# Reading a Nanobody Interface on MarA, One Edit at a Time

## The target and its site

The target is MarA from Rapidithrix thailandica, and the binder is a nanobody, a single antibody domain that reaches its target mainly through three loops, CDR1, CDR2 and CDR3.

Target sequence (MarA): MSELVTSTTLLDETYVEIFIDSENKVIVARWKGFLKSDQMEKGMNTLINNISKKGITKHLSDHTELKVLSSDLQKRLVEDGLPAFERVGITKLAVKTADDIFAVATVEKVNNTTQIGKMTIKSFNTDQQCLDWLNE

Starting binder sequence: QVQLVESGGGLVQPGGSLRLSCVASGFTDRLYMMNWFRQAPGKEREFVAGVNMLFGLTYYADSVKGRFTVSRDDAKNTVYLQMNSLKPEDTGVYYCKRDRFLTDDTLWGQGTQVTVSS

In silico complex, binder last:
Amino acid sequence: MSELVTSTTLLDETYVEIFIDSENKVIVARWKGFLKSDQMEKGMNTLINNISKKGITKHLSDHTELKVLSSDLQKRLVEDGLPAFERVGITKLAVKTADDIFAVATVEKVNNTTQIGKMTIKSFNTDQQCLDWLNE
Amino acid sequence: QVQLVESGGGLVQPGGSLRLSCVASGFTDRLYMMNWFRQAPGKEREFVAGVNMLFGLTYYADSVKGRFTVSRDDAKNTVYLQMNSLKPEDTGVYYCKRDRFLTDDTLWGQGTQVTVSS
Repeated sequence: MSELVTSTTLLDETYVEIFIDSENKVIVARWKGFLKSDQMEKGMNTLINNISKKGITKHLSDHTELKVLSSDLQKRLVEDGLPAFERVGITKLAVKTADDIFAVATVEKVNNTTQIGKMTIKSFNTDQQCLDWLNE
Repeated sequence: QVQLVESGGGLVQPGGSLRLSCVASGFTDRLYMMNWFRQAPGKEREFVAGVNMLFGLTYYADSVKGRFTVSRDDAKNTVYLQMNSLKPEDTGVYYCKRDRFLTDDTLWGQGTQVTVSS
């Protein structure tokens, strides 16, 4: 099983690392810490611009080290950000979360799928789970 | 049809703990926030804590940070509010509320009473 490999770093800040893995054909964002509005906007703009210009269809959004995102920013990300991903060509979005309340045996029995236009969204706990689904 | 049912309220002494449950049924996706509100006698409902069901991120009112924790068990379609170090000012009816994204649909539970009293 292959691991994520950084082929091209697009942004590397204290609040987000964004890179492309050319082998898996995925753009990855690892969000960190206490995210502010301008930081979210810079990360989102970096993602949208590179997805559009490079024809990328698969995105991994890692939230496992994200500490604070206000409810207003979360609403903006879902209501403005996710449709923007779909519009620029993302068809699969894997959300990586820290989920210490899930029993492994019950995860597959919970409805984990969200659809926005042509984009399918699923949540997982590890990079490998995300990649396995993104590569299906 | 979707429903929210709260439980776990009761009478507790100051410094005590309670865990509230909000059981959701009829939900087909994760495009919502699940929020806890409370209403003290003679006051407006106020936000307490919540979770973004898509991202799994929690958030809290300043008055409860460090004392209350939101968690969830997706297999049971349940969101929990663990309340520790309870104070008399935490007394009120606690409601769970679903705030959907992309639409203005909201849904409230019927509430569960929490009373913190010596």

Both the structures and the verdicts here are computed, not measured: a structure prediction model scores each interface, and the effect on binding is inferred from that score. Whether any of these designs binds in reality is unknown.

The site on the target is largely nonpolar, with polar residues around it. One helix presents S71, Q74, K75, L77, V78 and E79. Beside it lie the loop residues H63, L66 and L69, strand residues such as V95, T114 and I121, and a loop running from D100 to A105. In the starting model, binder CDR2 covers much of this surface. Its F55 sits against target H63, L77, V78 and V95, its L57 against L66, L69 and Q74, and its N52 hydrogen-bonds to Q74. From CDR1, binder L31 meets target T114. From CDR3, binder L102 lies on target E79 and hydrogen-bonds to it through its backbone.

Each mutant below is compared with the parent sequence, the best design so far.

## CDR2 against the target helix

Summary for M to I at position 34 with T to P at position 58: a large predicted improvement. Binder residue 34, in CDR1, has no steady target contact before or after. Residue 58, in CDR2, goes from none to a faint touch on target L69 and Q74, while binder M33 loses its contact with Q74. These contacts do not account for so large a gain. Proline's rigidity may help hold the loop in shape, but the two edits are not separated. Both enter the parent sequence.

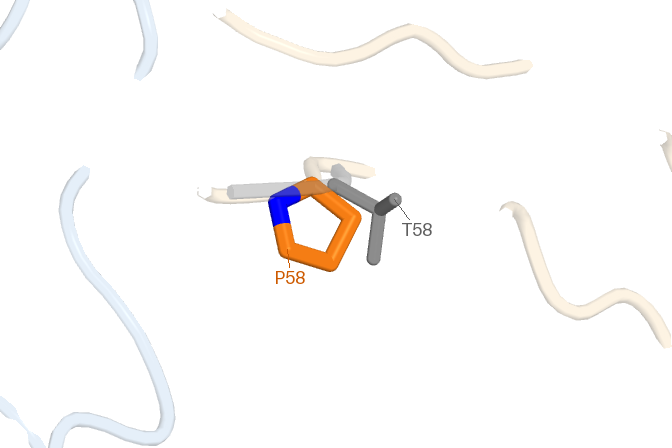
T to P at position 58 of the binder, with the old side chain in gray and the new one in orange; no target residue is close enough to be drawn. Dashes in these pictures mark polar contacts in a single prediction; the text counts only contacts that most of the models share.

Swapping in F to Y at position 55 and P to A at position 58 is predicted to leave the binder a much weaker binder of the target. In the parent, F55 rests on target H63, L77 and V78, and its backbone hydrogen-bonds to H63. The mutant gives no reliable placement, so its contacts cannot be read. Tyrosine brings a polar hydroxyl toward a nonpolar patch, a possible cost, but the loss of P58 could matter equally. The parent stays unchanged.

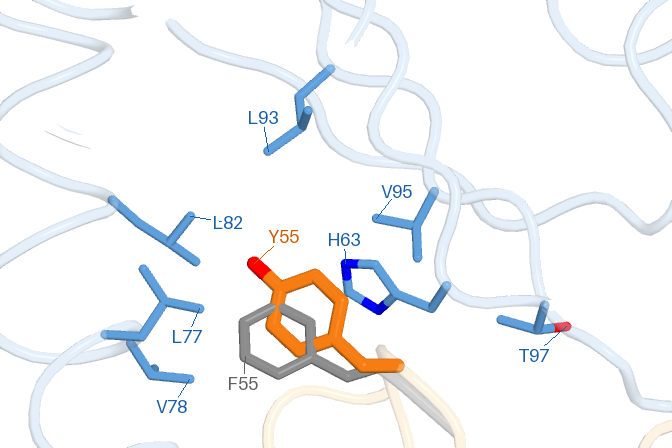
F to Y at position 55, laid onto the earlier design's pose, near target residues H63, L77, V78 and V95.

M to L at position 53 and F to L at position 55, within the binding region of the binder, are together predicted to favor binding to the target, by a clear margin. L55 keeps every contact F55 had, including the backbone hydrogen bond to target H63. Residue 53 has no steady contact either way, though neighboring L54 now reaches target V78. N52 no longer packs against Q74. Leucine is nonpolar, like target L77 and V78, which probably lets it replace the aromatic ring; the contacts do not show why it should do better. Both edits join the parent sequence.

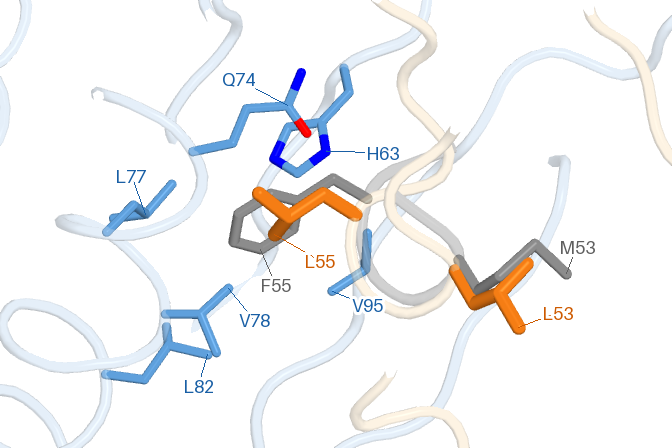
F to L at position 55 and M to L at position 53, near target residues H63, L77, V78 and V95.

Summary for L to N at position 57: a severe predicted setback. The parent's L57 lies against target L66 and Q74. With asparagine, the model finds no dependable arrangement of the two proteins. This edit stands alone, so the loss belongs to it. The likely reason is polarity: asparagine is a poor partner for L66. The parent keeps L57.

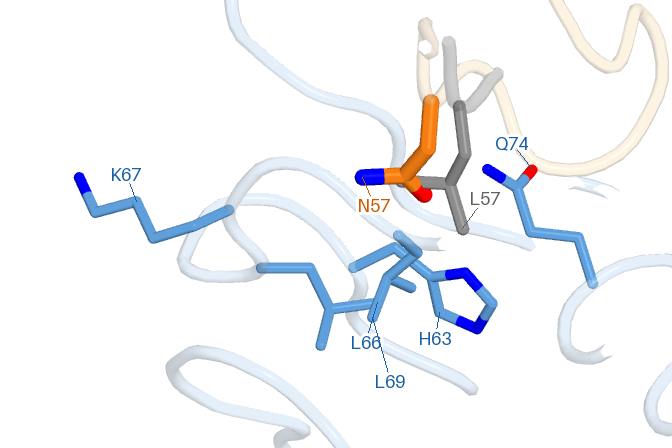
L to N at position 57, near target residues H63, L66, L69 and Q74.

## CDR1 and its CDR2 neighbor

Swapping in L to F at position 31 and Y to F at position 59 is predicted to leave the binder a much weaker binder of the target. In the parent, L31 meets target T114 and Y59 meets target S71. The mutant has no trustworthy pose to compare. One edit adds an aromatic ring and the other removes a hydroxyl near a serine; either could be to blame. Neither is kept.

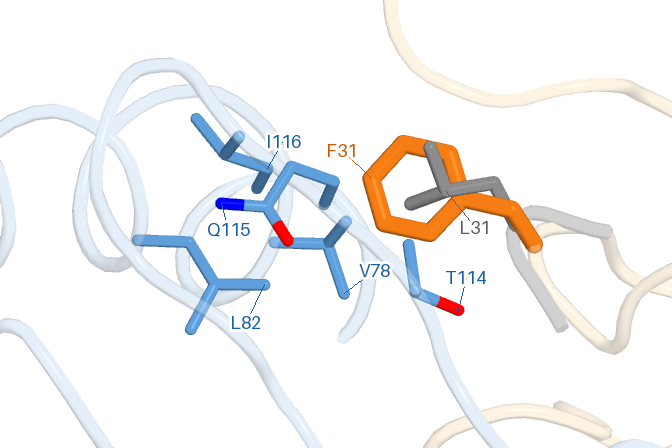
L to F at position 31, near target residues V78, L82 and T114.

R to P at position 30 and P to D at position 58, within the binding region of the binder, are together predicted to disfavor binding to the target, a clear loss though not an extreme one. The R30 side chain hydrogen-bonds to target N112 and S123, and its backbone to T114. P30 still touches N112 and T114 but makes none of those bonds. D58 only grazes target I101, and Y59 moves its contact from S71 to Q74. The missing hydrogen bonds are a plausible cause, since proline's side chain cannot form them, but D58 may contribute. The parent retains R30 and P58.

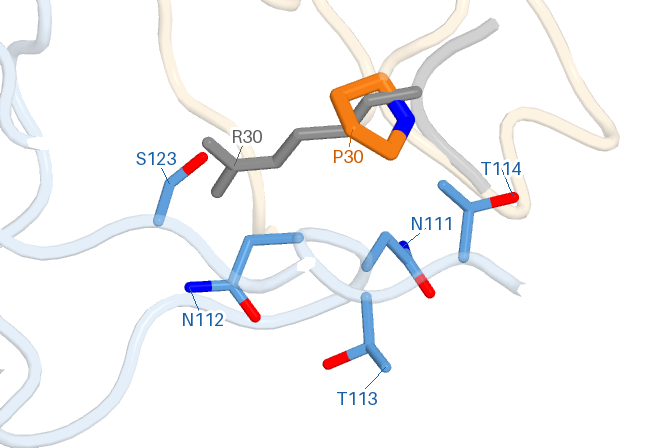
R to P at position 30, near target residues N111, N112, T114 and S123.

Summary for L to N at position 31 with Y to D at position 59: a severe predicted setback. The contacts alone would not suggest it. N31 still touches target T114, and D59 still touches S71 and even gains a hydrogen bond to it. Elsewhere, binder M33 loses S71 and F101 loses K75, while L53 gains F102. Both new side chains are more polar, which may cost more than the added bond returns. The parent is unchanged.

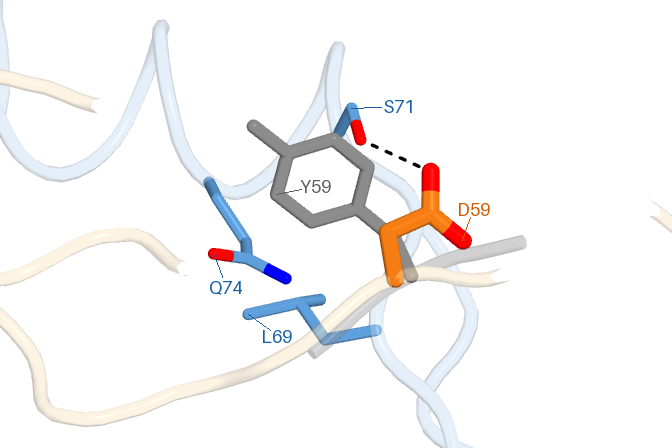
Y to D at position 59, near target residues L69, S71 and Q74.

## CDR3 and the contact with E79

Swapping in N to F at position 52 and L to S at position 102 is predicted to leave the binder a much weaker binder of the target. N52, in CDR2, hydrogen-bonds to target Q74 in the parent; L102, in CDR3, lies on E79 and bonds to it through its backbone. The mutant yields no pose firm enough to interpret. Phenylalanine's side chain cannot replace the hydrogen bond to Q74, and serine offers less nonpolar surface, so both are suspects. Both are discarded.

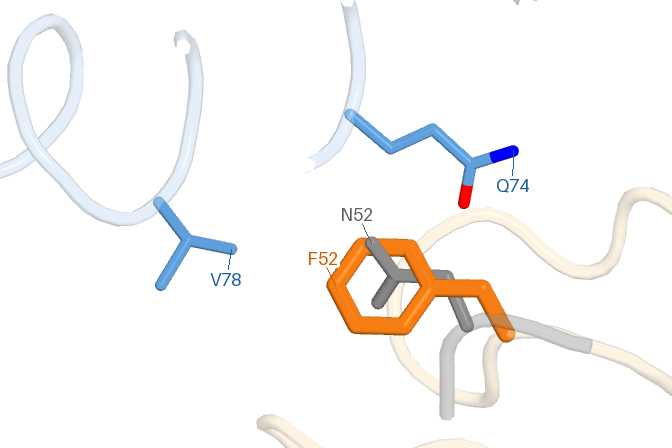
N to F at position 52, near target residues Q74 and V78.

L to M at position 102, within the binding region of the binder, is predicted to favor binding to the target, by a clear margin. M102 keeps the packing on target E79 and the backbone hydrogen bond to it. The listed contacts are the same, so they do not explain the gain; they show only that another sizeable nonpolar side chain is tolerated. M102 enters the parent sequence.

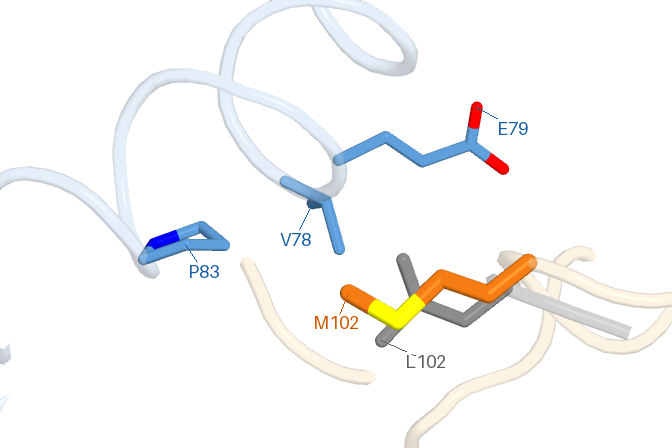
L to M at position 102, near target residues V78, E79 and P83.

## CDR2 between I101 and Q74

Summary for P to W at position 58: a severe predicted setback. In the current parent, P58 packs on target I101. With tryptophan, no confident placement emerges. As the only edit, it carries the whole loss. Tryptophan is nonpolar too, so its much greater bulk is the likelier problem. P58 stays.

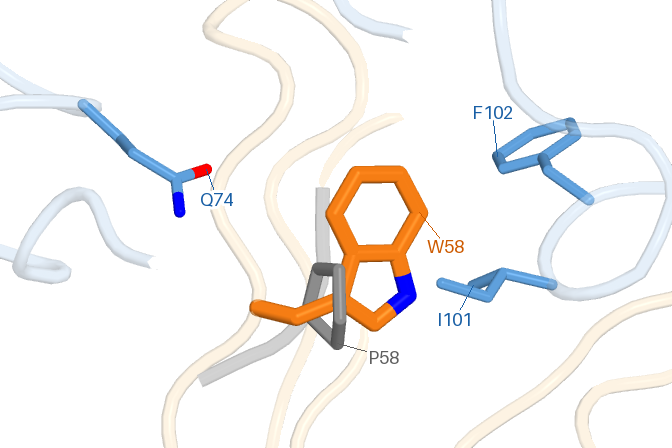
P to W at position 58, laid onto the earlier design's pose, near target residues Q74, I101 and F102.

Swapping in G to V at position 56 and L to N at position 57 is predicted to leave the binder a much weaker binder of the target. G56 lightly touches target T97 and F102, while L57 now packs on H63, L66 and Q74. The mutant's pose is too uncertain to read. N57 was already harmful by itself in an earlier parent, so it may suffice here; the effect of V56 remains unknown. Neither edit is kept.

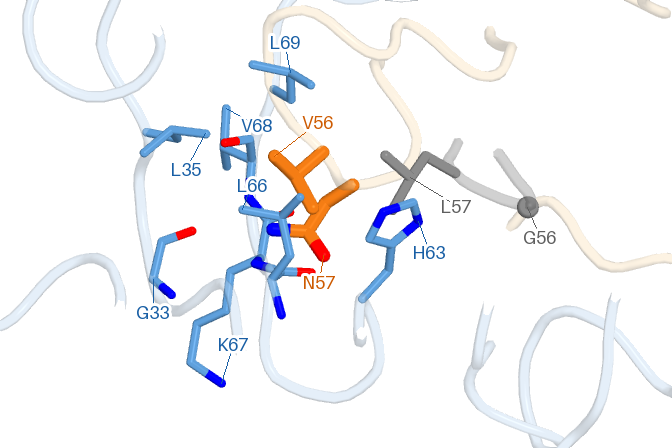
L to N at position 57 and G to V at position 56, laid onto the earlier design's pose, near target residues H63, L66 and L69.

D to T at position 29 and L to V at position 57, within the binding region of the binder, are together predicted to disfavor binding to the target strongly. D29 packs on target T114 in the parent, and L57 on H63, L66 and Q74. Again the model commits to no arrangement. Valine is nonpolar but shorter than leucine, so it may fill this spot less well, though D29T could be responsible instead. The parent keeps D29 and L57.

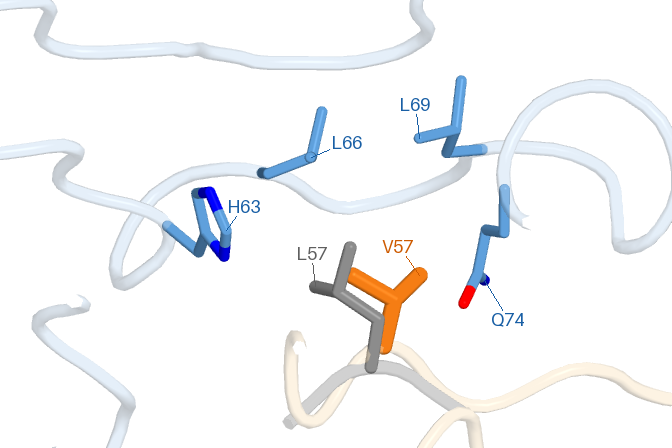
L to V at position 57, laid onto the earlier design's pose, near target residues H63, L66, L69 and Q74.

Summary for N to Y at position 52 with P to R at position 58: a severe predicted setback. The parent's hydrogen bond from N52 to target Q74 and its packing of P58 on I101 have no readable counterpart, because the mutant's pose is unreliable. Both replacements are much larger, and arginine adds a charge beside a nonpolar isoleucine. The two effects cannot be separated, and the parent stands.

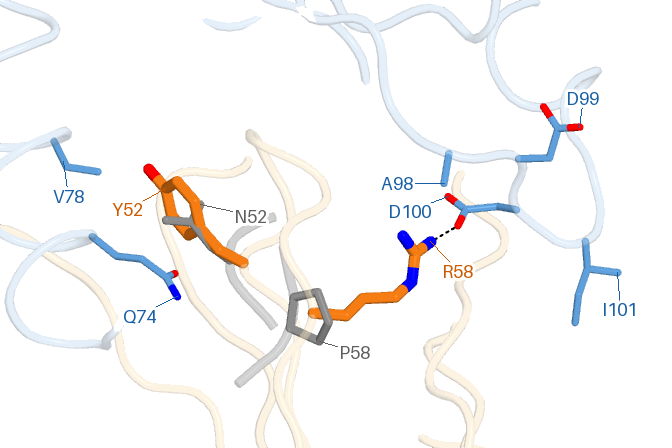
P to R at position 58 and N to Y at position 52, near target residues Q74, D100 and I101.

Swapping in P to T at position 58 is predicted to leave the binder a much weaker binder of the target. This restores the starting residue in the improved parent. T58 loses target I101 and only brushes Q74. Binder M33 also lets go of S71, and binder R72 loses a backbone hydrogen bond with A103, although M102 gains P83. Threonine is more polar and less rigid than proline, a likely reason. P58 is retained.

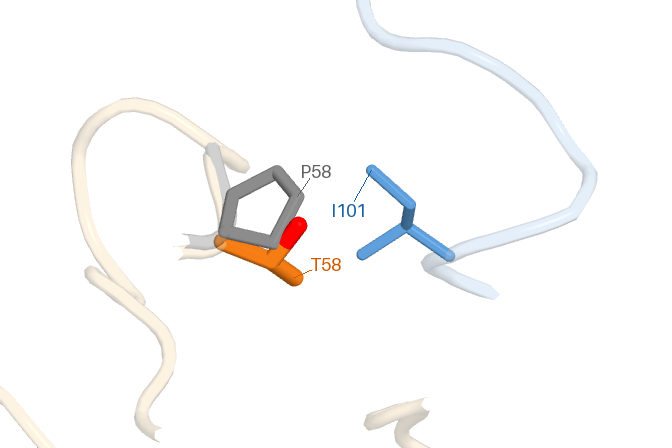
P to T at position 58, near target residue I101.

T to I at position 28 and N to G at position 52, within the binding region of the binder, are together predicted to disfavor binding to the target strongly. I28 gains packing on target V110 and a backbone hydrogen bond with N111, where T28 had only slight contacts. G52, however, barely meets Q74, and the whole pose shifts. Binder D29 loses T114, and R30 loses its hydrogen bonds to the N111 backbone and to T114. Glycine has no side chain to bond with Q74, which may contribute. The parent remains as it was.

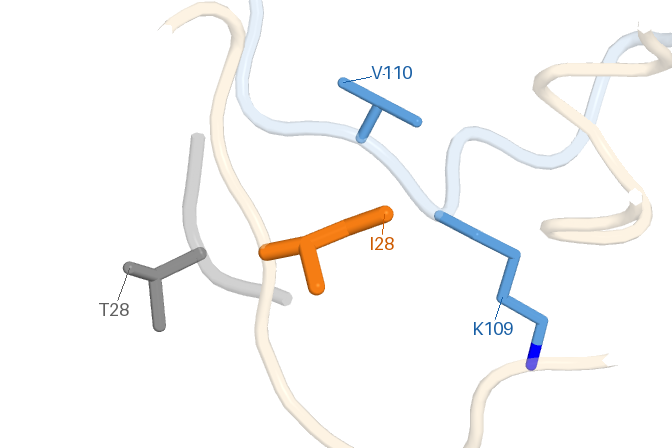
T to I at position 28, with the old binder laid onto the new pose, near target residues K109 and V110.

## What this target wants from a binder

The best design overall is therefore the parent that carries M34I, M53L, F55L, T58P and L102M, predicted to be a far stronger binder than the starting sequence.

Final binder sequence: QVQLVESGGGLVQPGGSLRLSCVASGFTDRLYMINWFRQAPGKEREFVAGVNLLLGLPYYADSVKGRFTVSRDDAKNTVYLQMNSLKPEDTGVYYCKRDRFMTDDTLWGQGTQVTVSS

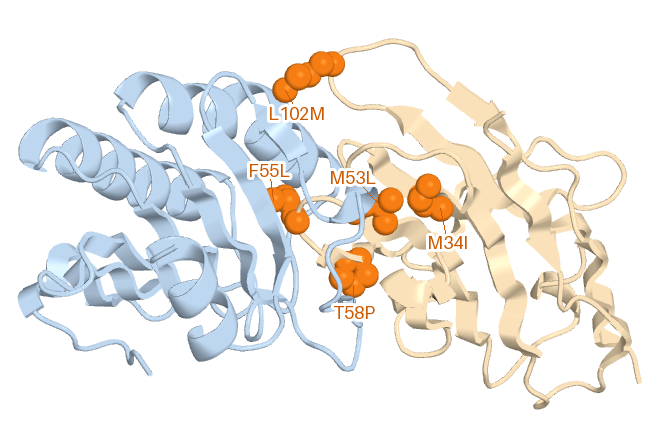
The whole final complex, with the target in pale blue, the binder in pale orange, and the side chains that differ from the start as orange spheres.

The predictions favor a nonpolar CDR2 on the target's helix and neighboring loops. Position 55 does well with leucine against H63, L77 and V78. Position 57 favors leucine against H63 and L66: asparagine fails there even alone, and valine fails in company with another edit. Position 58 favors proline near I101. Tryptophan and threonine each fail there alone, and alanine, aspartate and arginine appear only in losing pairs.

Around this core, the predictions favor polar side chains that meet polar partners: N52 with target Q74, and R30 with N111, N112 and S123. Replacements at both positions lose, but always alongside a second edit, so this advice is tentative. The same doubt covers keeping L31 near T114 and Y59 near S71. In CDR3, a sizeable nonpolar residue at position 102 suits the contact with E79, with methionine favored over leucine.

What to avoid, on these predictions, is polarity at position 57, and bulk or a return to threonine at position 58. A new contact is also no guarantee: D59 gains a hydrogen bond and I28 gains packing, yet both belong to mutants predicted to bind far less well.